# Side-chain changes in a nanobody designed against HNS binding protein

The target was HNS binding protein from an unclassified Studiervirinae phage, and the sequence used may be one domain of it. The site was a largely helical surface with adjoining loops, mixing hydrophobic and charged side chains.

Target sequence: MSHPKHMTHKFNVSFDLKTVVPLEGAEAALQKIVAHHKENVENKVPVTKQTVFAGLVAEAYETKGIEAAVVELMRFNLREMLKDELSSLFHNTEIKTMSPVTIKVVRD

Starting nanobody (VHH): EVQLVESGGGLVQAGGSLRLSCVASGIMIEGQMLAWYRQPPGNERDWVATIYNDLTKYADSVKGRFTVSRDNAKNTLYLQMNSLEPEDTATYYCWDFDTKIWGQGTLVTVSS

Predicted starting complex, target first:
């Protein structure tokens, strides 16, 4: 007679955040991203997650405007920051895997 | 466990159109940074297009002819290819920048 040695479950965890972004600082950060993207293209820098993201933000700024670019910049930064903070959950716990962090824009 | 499976490749005449699909399993594609790459015969894999949330970006060689999109409900990434040229002949792969997972590829052959 065989019994399982452990139980396995999956959980979904979600929560809301509210951010306030000063417009002047956001515009300055976007201008730096656009400049770095132009430099990356000129120097034929290899396609990586970071260089692709810079290109995506630069194009959003030029075609969709500052708000769209800021939203995507914030989603990416939050996603990466949370991945870093959550990485410690694997130490000495029953947590074995974690899906990539998903950030959704929530409308009021 | 996590898998990406491409389909929709085939033989098409120059000027024609084709839509590729990449079905994901074991992971939700919503919020992922996903891409299409292609490998022409005897060459390295080249980046074609990327989609992240509502943002897209294309290689210059395909801009205006190819459209990347996704259907989160079907967990599927798409590549619509229009005005195909013989130079588009390649094996097309989907790629997830976040999980670093490749699909197995689908062959597209464009005849003149």
């Amino acid at each position: 007679m065989s019994h399982p040695k452990h139980m396995t479950h999956k959980f979904n965890v979600s929560f809301d955040l509210k951010t306030v972004v000063p417009l002047e600082g956001a515009e300055a950060a976007l201008q730096k991203i656009v400049a770095h993207h132009k430099e990356n293209v000129e120097n034929k820098v290899p396609v990586t997650k970071q260089t692709v993201f810079a290109g995506l933000v630069a194009e959003a700024y030029e075609t969709k405007g500052i708000e769209a670019a800021v939203v995507e910049l914030m989603r990416f930064n939050l996603r990466e920051m949370l991945k870093d903070e959550l990485s410690s959950l694997f130490h000495n716990t029953e947590i074995k895997t974690m899906s990539p962090v998903t950030i959704k824009v929530v409308r009021d | 466990e996590v898998q990406l499976v491409e389909s929709g490749g085939g033989l098409v005449q120059a000027g024609g159109s084709l839509r590729l699909s990449c079905v994901a399993s074991g992971i939700m594609i919503e919020g992922q940074m996903l891409a299409w790459y292609r490998q022409p015969p005897g060459n390295e894999r080249d980046w074609v297009a990327t989609i992240y949330n509502d943002l897209t970006k294309y290689a210059d060689s395909v801009k205006g002819r190819f459209t990347v999109s996704r259907d989160n409900a079907k967990n599927t990434l798409y590549l619509q290819m229009n005005s195909l040229e013989p130079e588009d002949t390649a094996t097309y792969y989907c790629w997830d920048f976040d999980t670093k997972i490749w699909g197995q590829g689908t062959l597209v052959t464009v005849s003149s």

Residues are numbered sequentially along each chain, not by an antibody scheme. All structures and changes in binding described here were predictions, and none came from measurement.

In the starting model, the nanobody's CDR2 lay along target residues V52, F53, G55, L56, A60 and F76, and reached the charged E59, K64, E72 and R75. From CDR3, F97 packed against target T48, K49 and V52, while D98 formed salt bridges with target K49 and R79. CDR1 and the framework residue W47 added further packing. Each variant was compared with the parent sequence, meaning the best design up to that point.

## 1. Binder position 52

Changing Y to H at position 52 gave a predicted loss. In the parent sequence, this CDR2 tyrosine packed against the target's aromatic F53 and F76. Histidine offers a smaller, more polar ring, which may have covered them less well in this setting. The variant could not be placed reliably on the target, so its contacts were unknown.

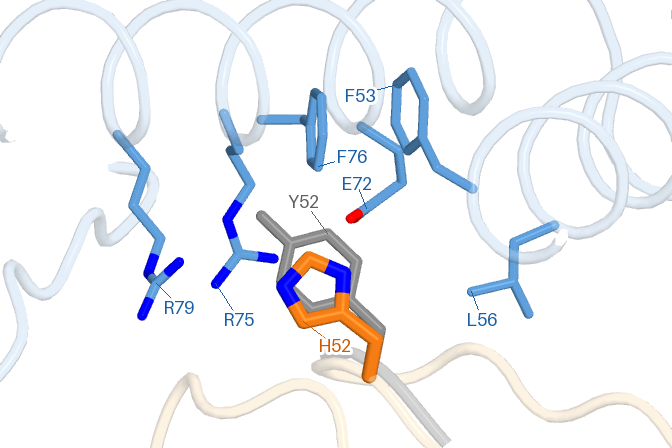
Y to H at position 52, with the old side chain in gray, the new one in orange and target residues, including F53 and F76, in blue. Here and below, any dashes link polar atoms that lie close in one sampled model; the text counts only contacts that most of the models share.

## 2. Binder positions 27, 31 and 52

This variant combined I to N at position 27, G to A at position 31 and Y to R at position 52, and it was far inferior by the score. In CDR1, I27 had only grazed target P100, and G31 target R79. Arginine replaced the ring against target F53 and F76 with a positive charge near target R79, a plausible liability. With no dependable model of the complex, the loss could not be assigned to one change.

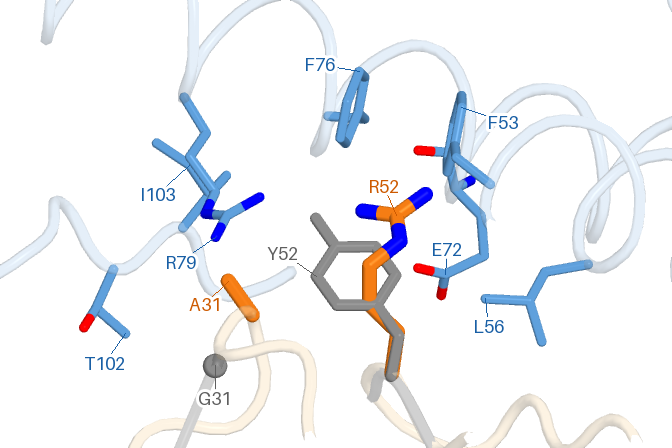
Y to R at position 52 and G to A at position 31, laid onto the earlier design's pose, with target F53, F76 and R79.

## 3. Binder position 53

A predicted loss followed the change of N to D at position 53. The CDR2 asparagine had hydrogen-bonded to both E72 and R75 of the target, as an amide can by donating and accepting. Aspartate has nearly the same shape but lacks the donor, and it may have been repelled by E72. The variant's binding position remained uncertain.

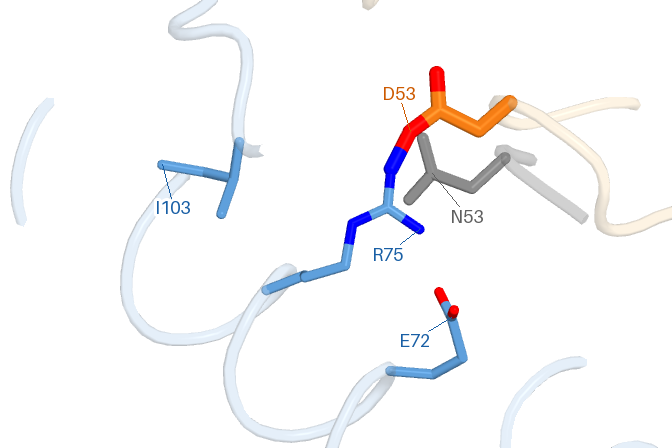
N to D at position 53, with target E72 and R75.

## 4. Binder positions 27, 52 and 55

Together, I to L at position 27, Y to F at position 52 and L to V at position 55 were inferior by the score. Binder I27 had made only marginal contact, but Y52 had rested on target F53 and F76, and L55 on target L56, A60 and E72. The changes were conservative, yet removed a hydroxyl at 52 and shortened the reach of 55. No trustworthy pose emerged to show which mattered.

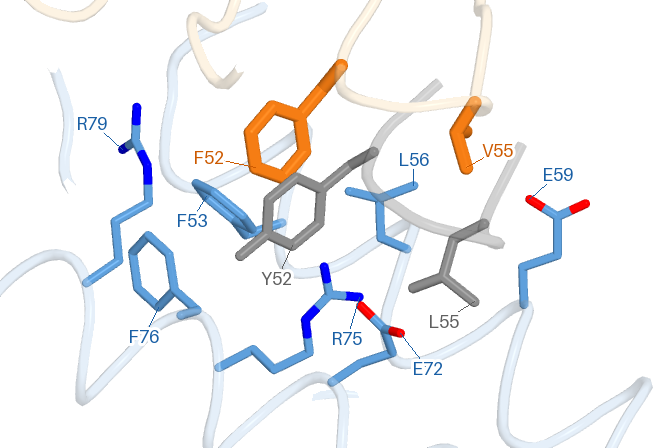
Y to F at position 52 and L to V at position 55, with target F53, L56, E72 and F76.

## 5. Binder positions 52, 57 and 99

Y to H at position 52, K to L at position 57 and T to A at position 99 jointly gave a predicted gain. In CDR2, L57 kept the lysine's packing on target G55 and L56 but gave up its salt bridge with target E59. Binder H52 only brushed target L56, F76 and R79. In CDR3, A99 lost the threonine's faint contact with target P100, while framework W47 gained packing on target V52.

Since H52 alone had been unfavorable, the benefit presumably came from the other changes or from the combination. All three were carried forward in the new parent sequence.

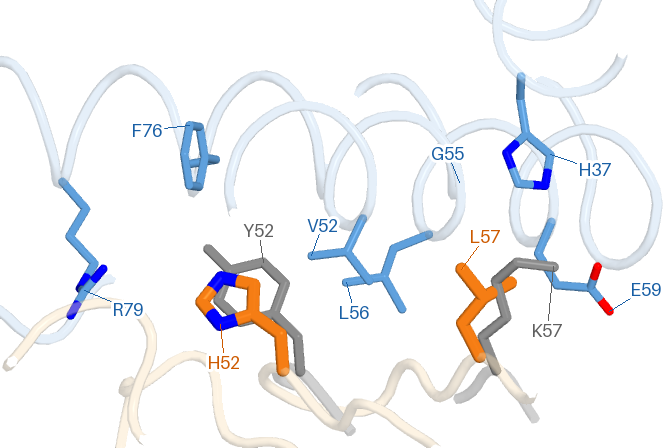
K to L at position 57 and Y to H at position 52, with target G55, L56, E59, F76 and R79.

## 6. Binder position 53

With N changed to S at position 53, the variant was inferior by the score. The asparagine had hydrogen-bonded to target E72 and packed on target R75. Serine bonded to R75 instead, and binder W47 lost its packing on target V52. The shorter side chain seemed unable to engage both charged neighbors.

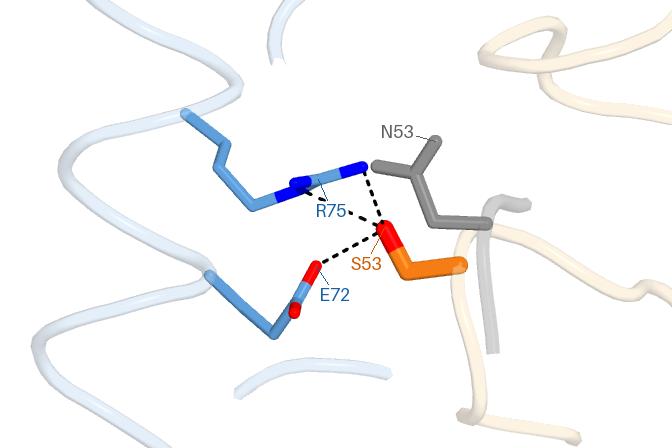
N to S at position 53, with target E72 and R75.

## 7. Binder position 55

Changing L to G at position 55 produced a predicted loss. Leucine had packed on target L56, A60 and E72, whereas glycine kept only a trace of contact with L56. Binder M33 also traded target F53 for K49, and binder W47 lost contact with target V52. Removing the side chain probably left this part of the surface with nothing to hold it.

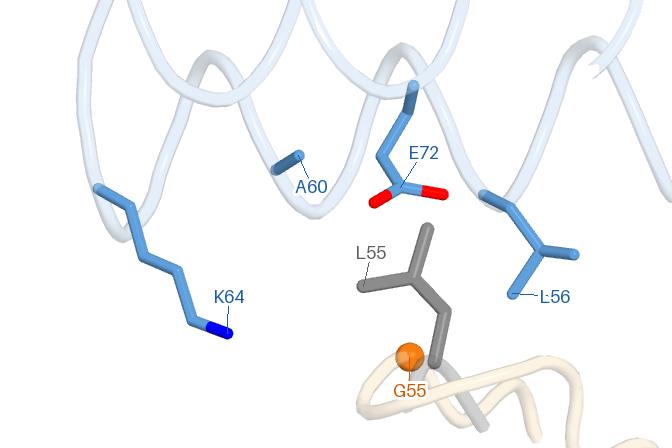
L to G at position 55, with target L56, A60, K64 and E72.

## 8. Binder position 55

L to F at position 55 was inferior by the score. The ring packed on target A60, K64 and E72, but neither it nor binder L57 retained packing on target L56. Binder H52 gained a hydrogen bond to target E72, and binder D98 packed on target R79. These additions apparently did not make up for a bulky ring that drew CDR2 away from L56.

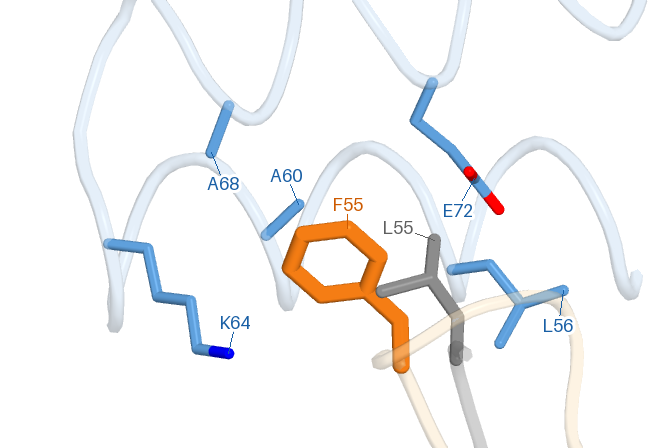
L to F at position 55, with target L56, A60, K64 and E72.

## 9. Binder position 57

Changing L back to K at position 57 caused a large predicted loss. Leucine had lain against target G55 and L56, and with lysine restored the complex could no longer be modelled with confidence. This variant isolated position 57 and showed that leucine mattered in the presence of H52 and A99. A compact nonpolar group seemed to suit that helix face better than a flexible, charged one.

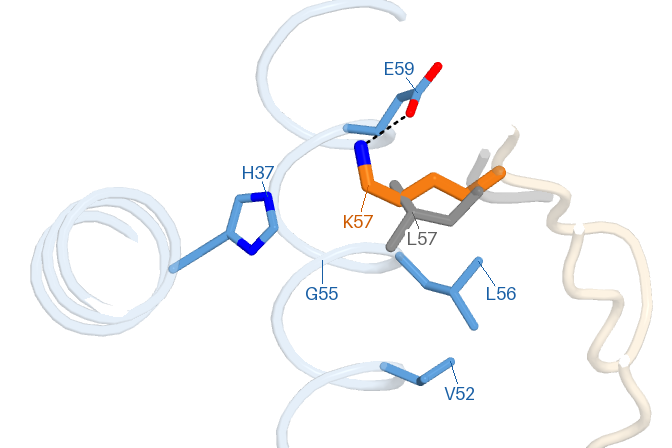
L to K at position 57, with target G55, L56 and E59.

## 10. Binder position 97

The variant with F to L at position 97 was far inferior by the score. The CDR3 phenylalanine had packed against target T48, K49 and V52. Leucine is also hydrophobic, but it lacks the broad, flat face that probably spanned these residues. No reliable binding position was found.

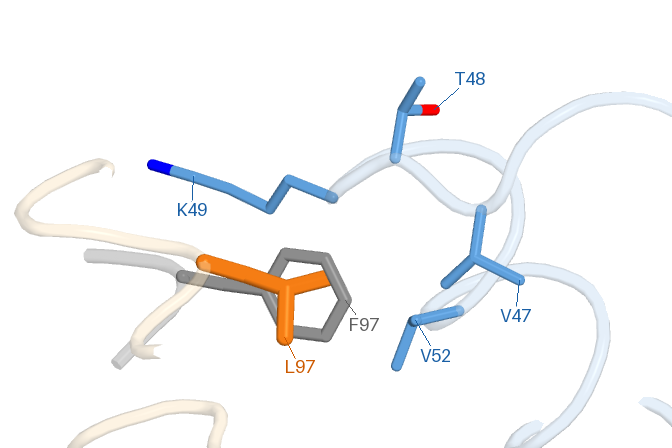
F to L at position 97, with target V47, T48, K49 and V52.

## 11. Binder position 97

F to V at position 97 brought a large predicted loss, and the variant's placement was uncertain. Valine is shorter than leucine and would cover even less of target T48, K49 and V52. Together, the two substitutions suggested that this patch needed the ring's size or shape as well as its hydrophobicity.

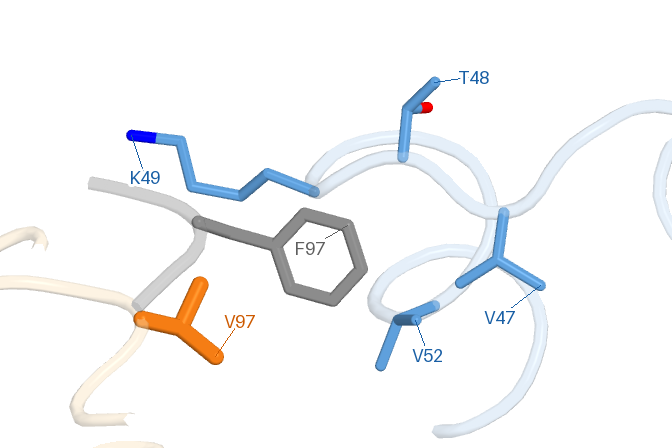
F to V at position 97, with target V47, T48, K49 and V52.

## 12. Binder positions 54, 55 and 97

Combining D to E at position 54, L to E at position 55 and F to N at position 97 made a variant far inferior by the score. Binder D54 had been only loosely in touch with target K64. Glutamate at 55 put a negative charge where leucine had packed beside target E72, and asparagine at 97 removed the ring from target T48, K49 and V52. Losing the ring might have been enough, but the changes were not separated and no convincing pose was obtained.

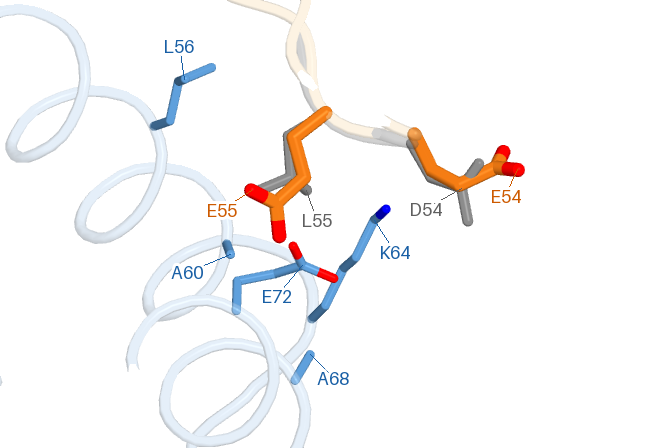
L to E at position 55 and D to E at position 54, laid onto the earlier design's pose, with target L56, K64 and E72.

## 13. Binder position 57

A large predicted loss came from changing L to F at position 57. Leucine had fitted against target G55 and L56, where the glycine lets a side chain approach the helix closely. A rigid ring may have been too big for that fit, although the model was too uncertain to show a clash.

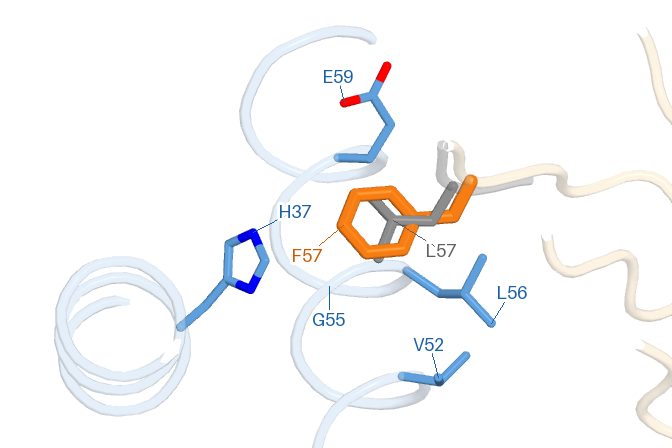
L to F at position 57, with target V52, G55, L56 and E59.

## 14. Binder position 54

D to G at position 54 left the score essentially unchanged. The CDR2 aspartate had only grazed target K64, and glycine made no persistent contact. Binder N53 lost its hydrogen bond to target E72 without an evident net cost. The aspartate side chain appeared to add little directly, and the parent sequence was retained.

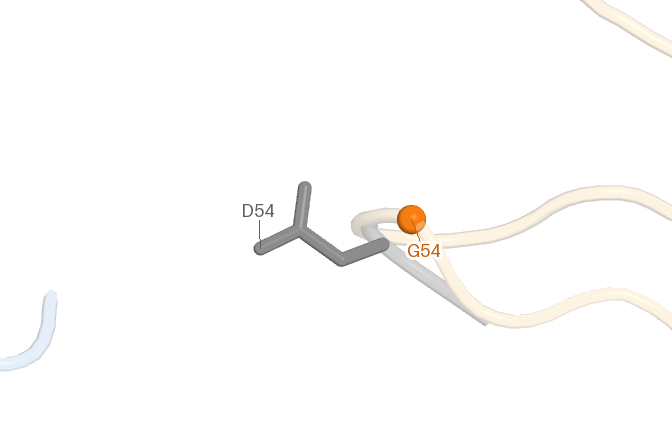
D to G at position 54, with no target residue close enough to be drawn.

## 15. Binder position 53

Changing N to G at position 53 was inferior by the score. The hydrogen bond to target E72 disappeared and packing on target R75 dwindled to a light touch, although binder D98 gained packing on target R79. As with aspartate and serine, the result suggested that asparagine's length and neutral amide suited this pair of opposite charges.

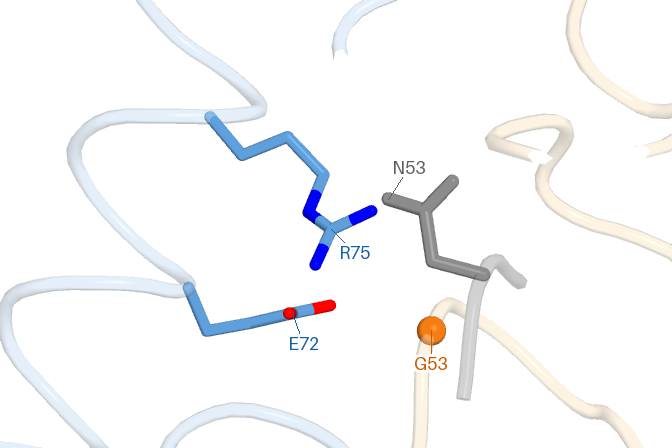
N to G at position 53, with target E72 and R75.

## 16. Binder position 55

L to N at position 55 yielded a predicted gain. Asparagine gave up leucine's packing on target L56 and A60, stayed against target E72, and hydrogen-bonded to both E72 and target K64. Binder H52 also packed on and bonded to E72, and binder E30 formed a salt bridge with target K104. An amide of about leucine's size could probably satisfy these charged neighbors in a way that glycine and phenylalanine could not. The variant became the parent sequence.

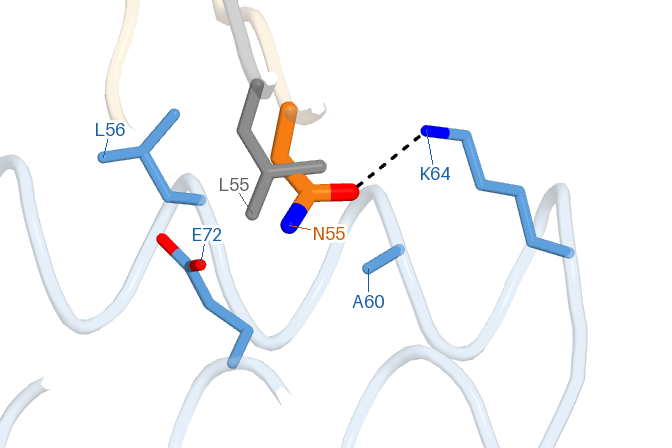
L to N at position 55, with target L56, A60, K64 and E72.

## 17. Binder position 54

With D to L at position 54, the outcome was a predicted loss. Both residues hydrogen-bonded to target K64 through their backbone. Binder G31 gained a backbone bond to target R79, while binder W47 lost its packing on target V52. These contacts did not clearly explain the result, though a hydrophobic side chain with nothing to pack against may have been a cost.

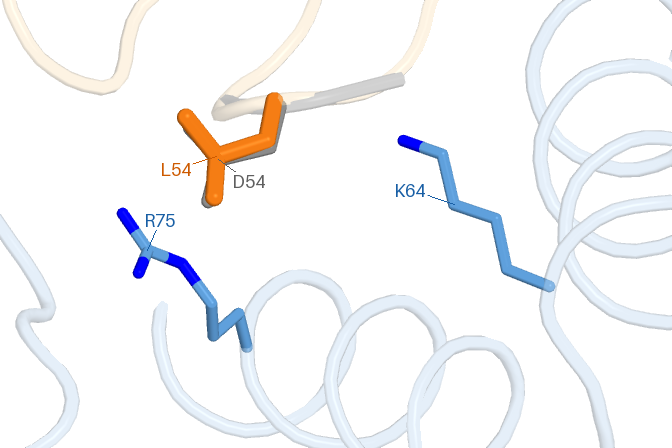
D to L at position 54, with target K64 and R75.

## 18. Binder position 31

The variant with G to Q at position 31 was superior by the score. Glycine had scarcely reached target R79. Glutamine bonded to R79 through its backbone, packed on target T102 and I103, and hydrogen-bonded to the backbone of I103. Binder H52 gained packing on target L56, while the salt bridge from binder E30 to target K104 and the packing of binder Q32 on target P100 were lost. The long polar side chain seemed to anchor CDR1 to the target's loop well enough to outweigh those losses, and the change was kept.

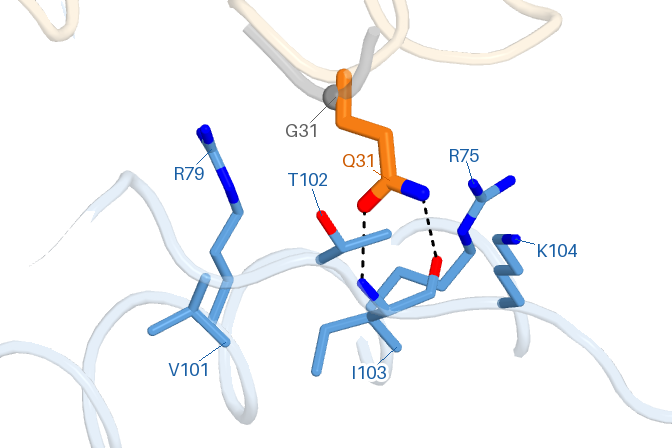
G to Q at position 31, with target R79, T102 and I103.

## The resulting design

Variant 18 was the best design overall. It carried Q31, H52, N55, L57 and A99 in place of the starting residues, had a confidently modelled interface, and was far superior to the start by the score.

Final nanobody: EVQLVESGGGLVQAGGSLRLSCVASGIMIEQQMLAWYRQPPGNERDWVATIHNDNTLYADSVKGRFTVSRDNAKNTLYLQMNSLEPEDTATYYCWDFDAKIWGQGTLVTVSS

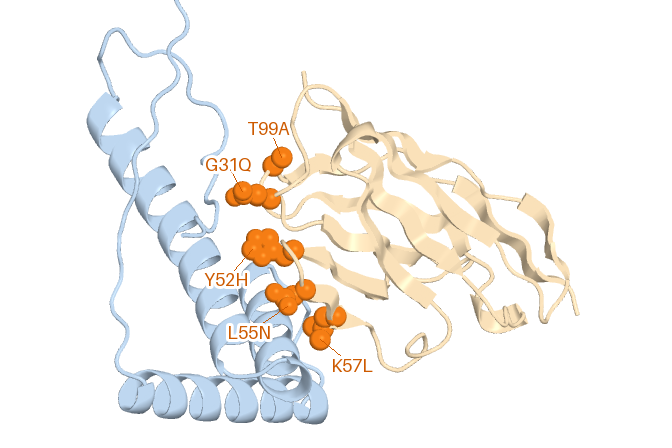
The whole final complex, with the target in pale blue, the binder in pale orange and side chains that differ from the start as orange spheres.

## What the predictions favored

On the nonpolar part of the site, the predictions favored closely fitting side chains: phenylalanine at binder position 97 against target T48, K49 and V52, and leucine at 57 against target G55 and L56. Binder M33, W47 and T50 added packing, and D98 paired with target K49 and R79, but these positions were never varied.

Around target K64, E72 and R75, neutral amides were favored, with asparagine at binder positions 53 and 55. Glutamine at 31 extended the interface to target T102 and I103. Histidine at 52 ended up against target L56, E72 and F76, but it was unfavorable when introduced alone, and neither it nor A99 was shown to help independently.

The predictions argued against smaller aliphatic residues at binder position 97, lysine or phenylalanine at 57, acidic or shorter side chains at 53, and glycine or phenylalanine at 55. Position 54, which met target K64 through its backbone, tolerated glycine, but leucine was disfavored there.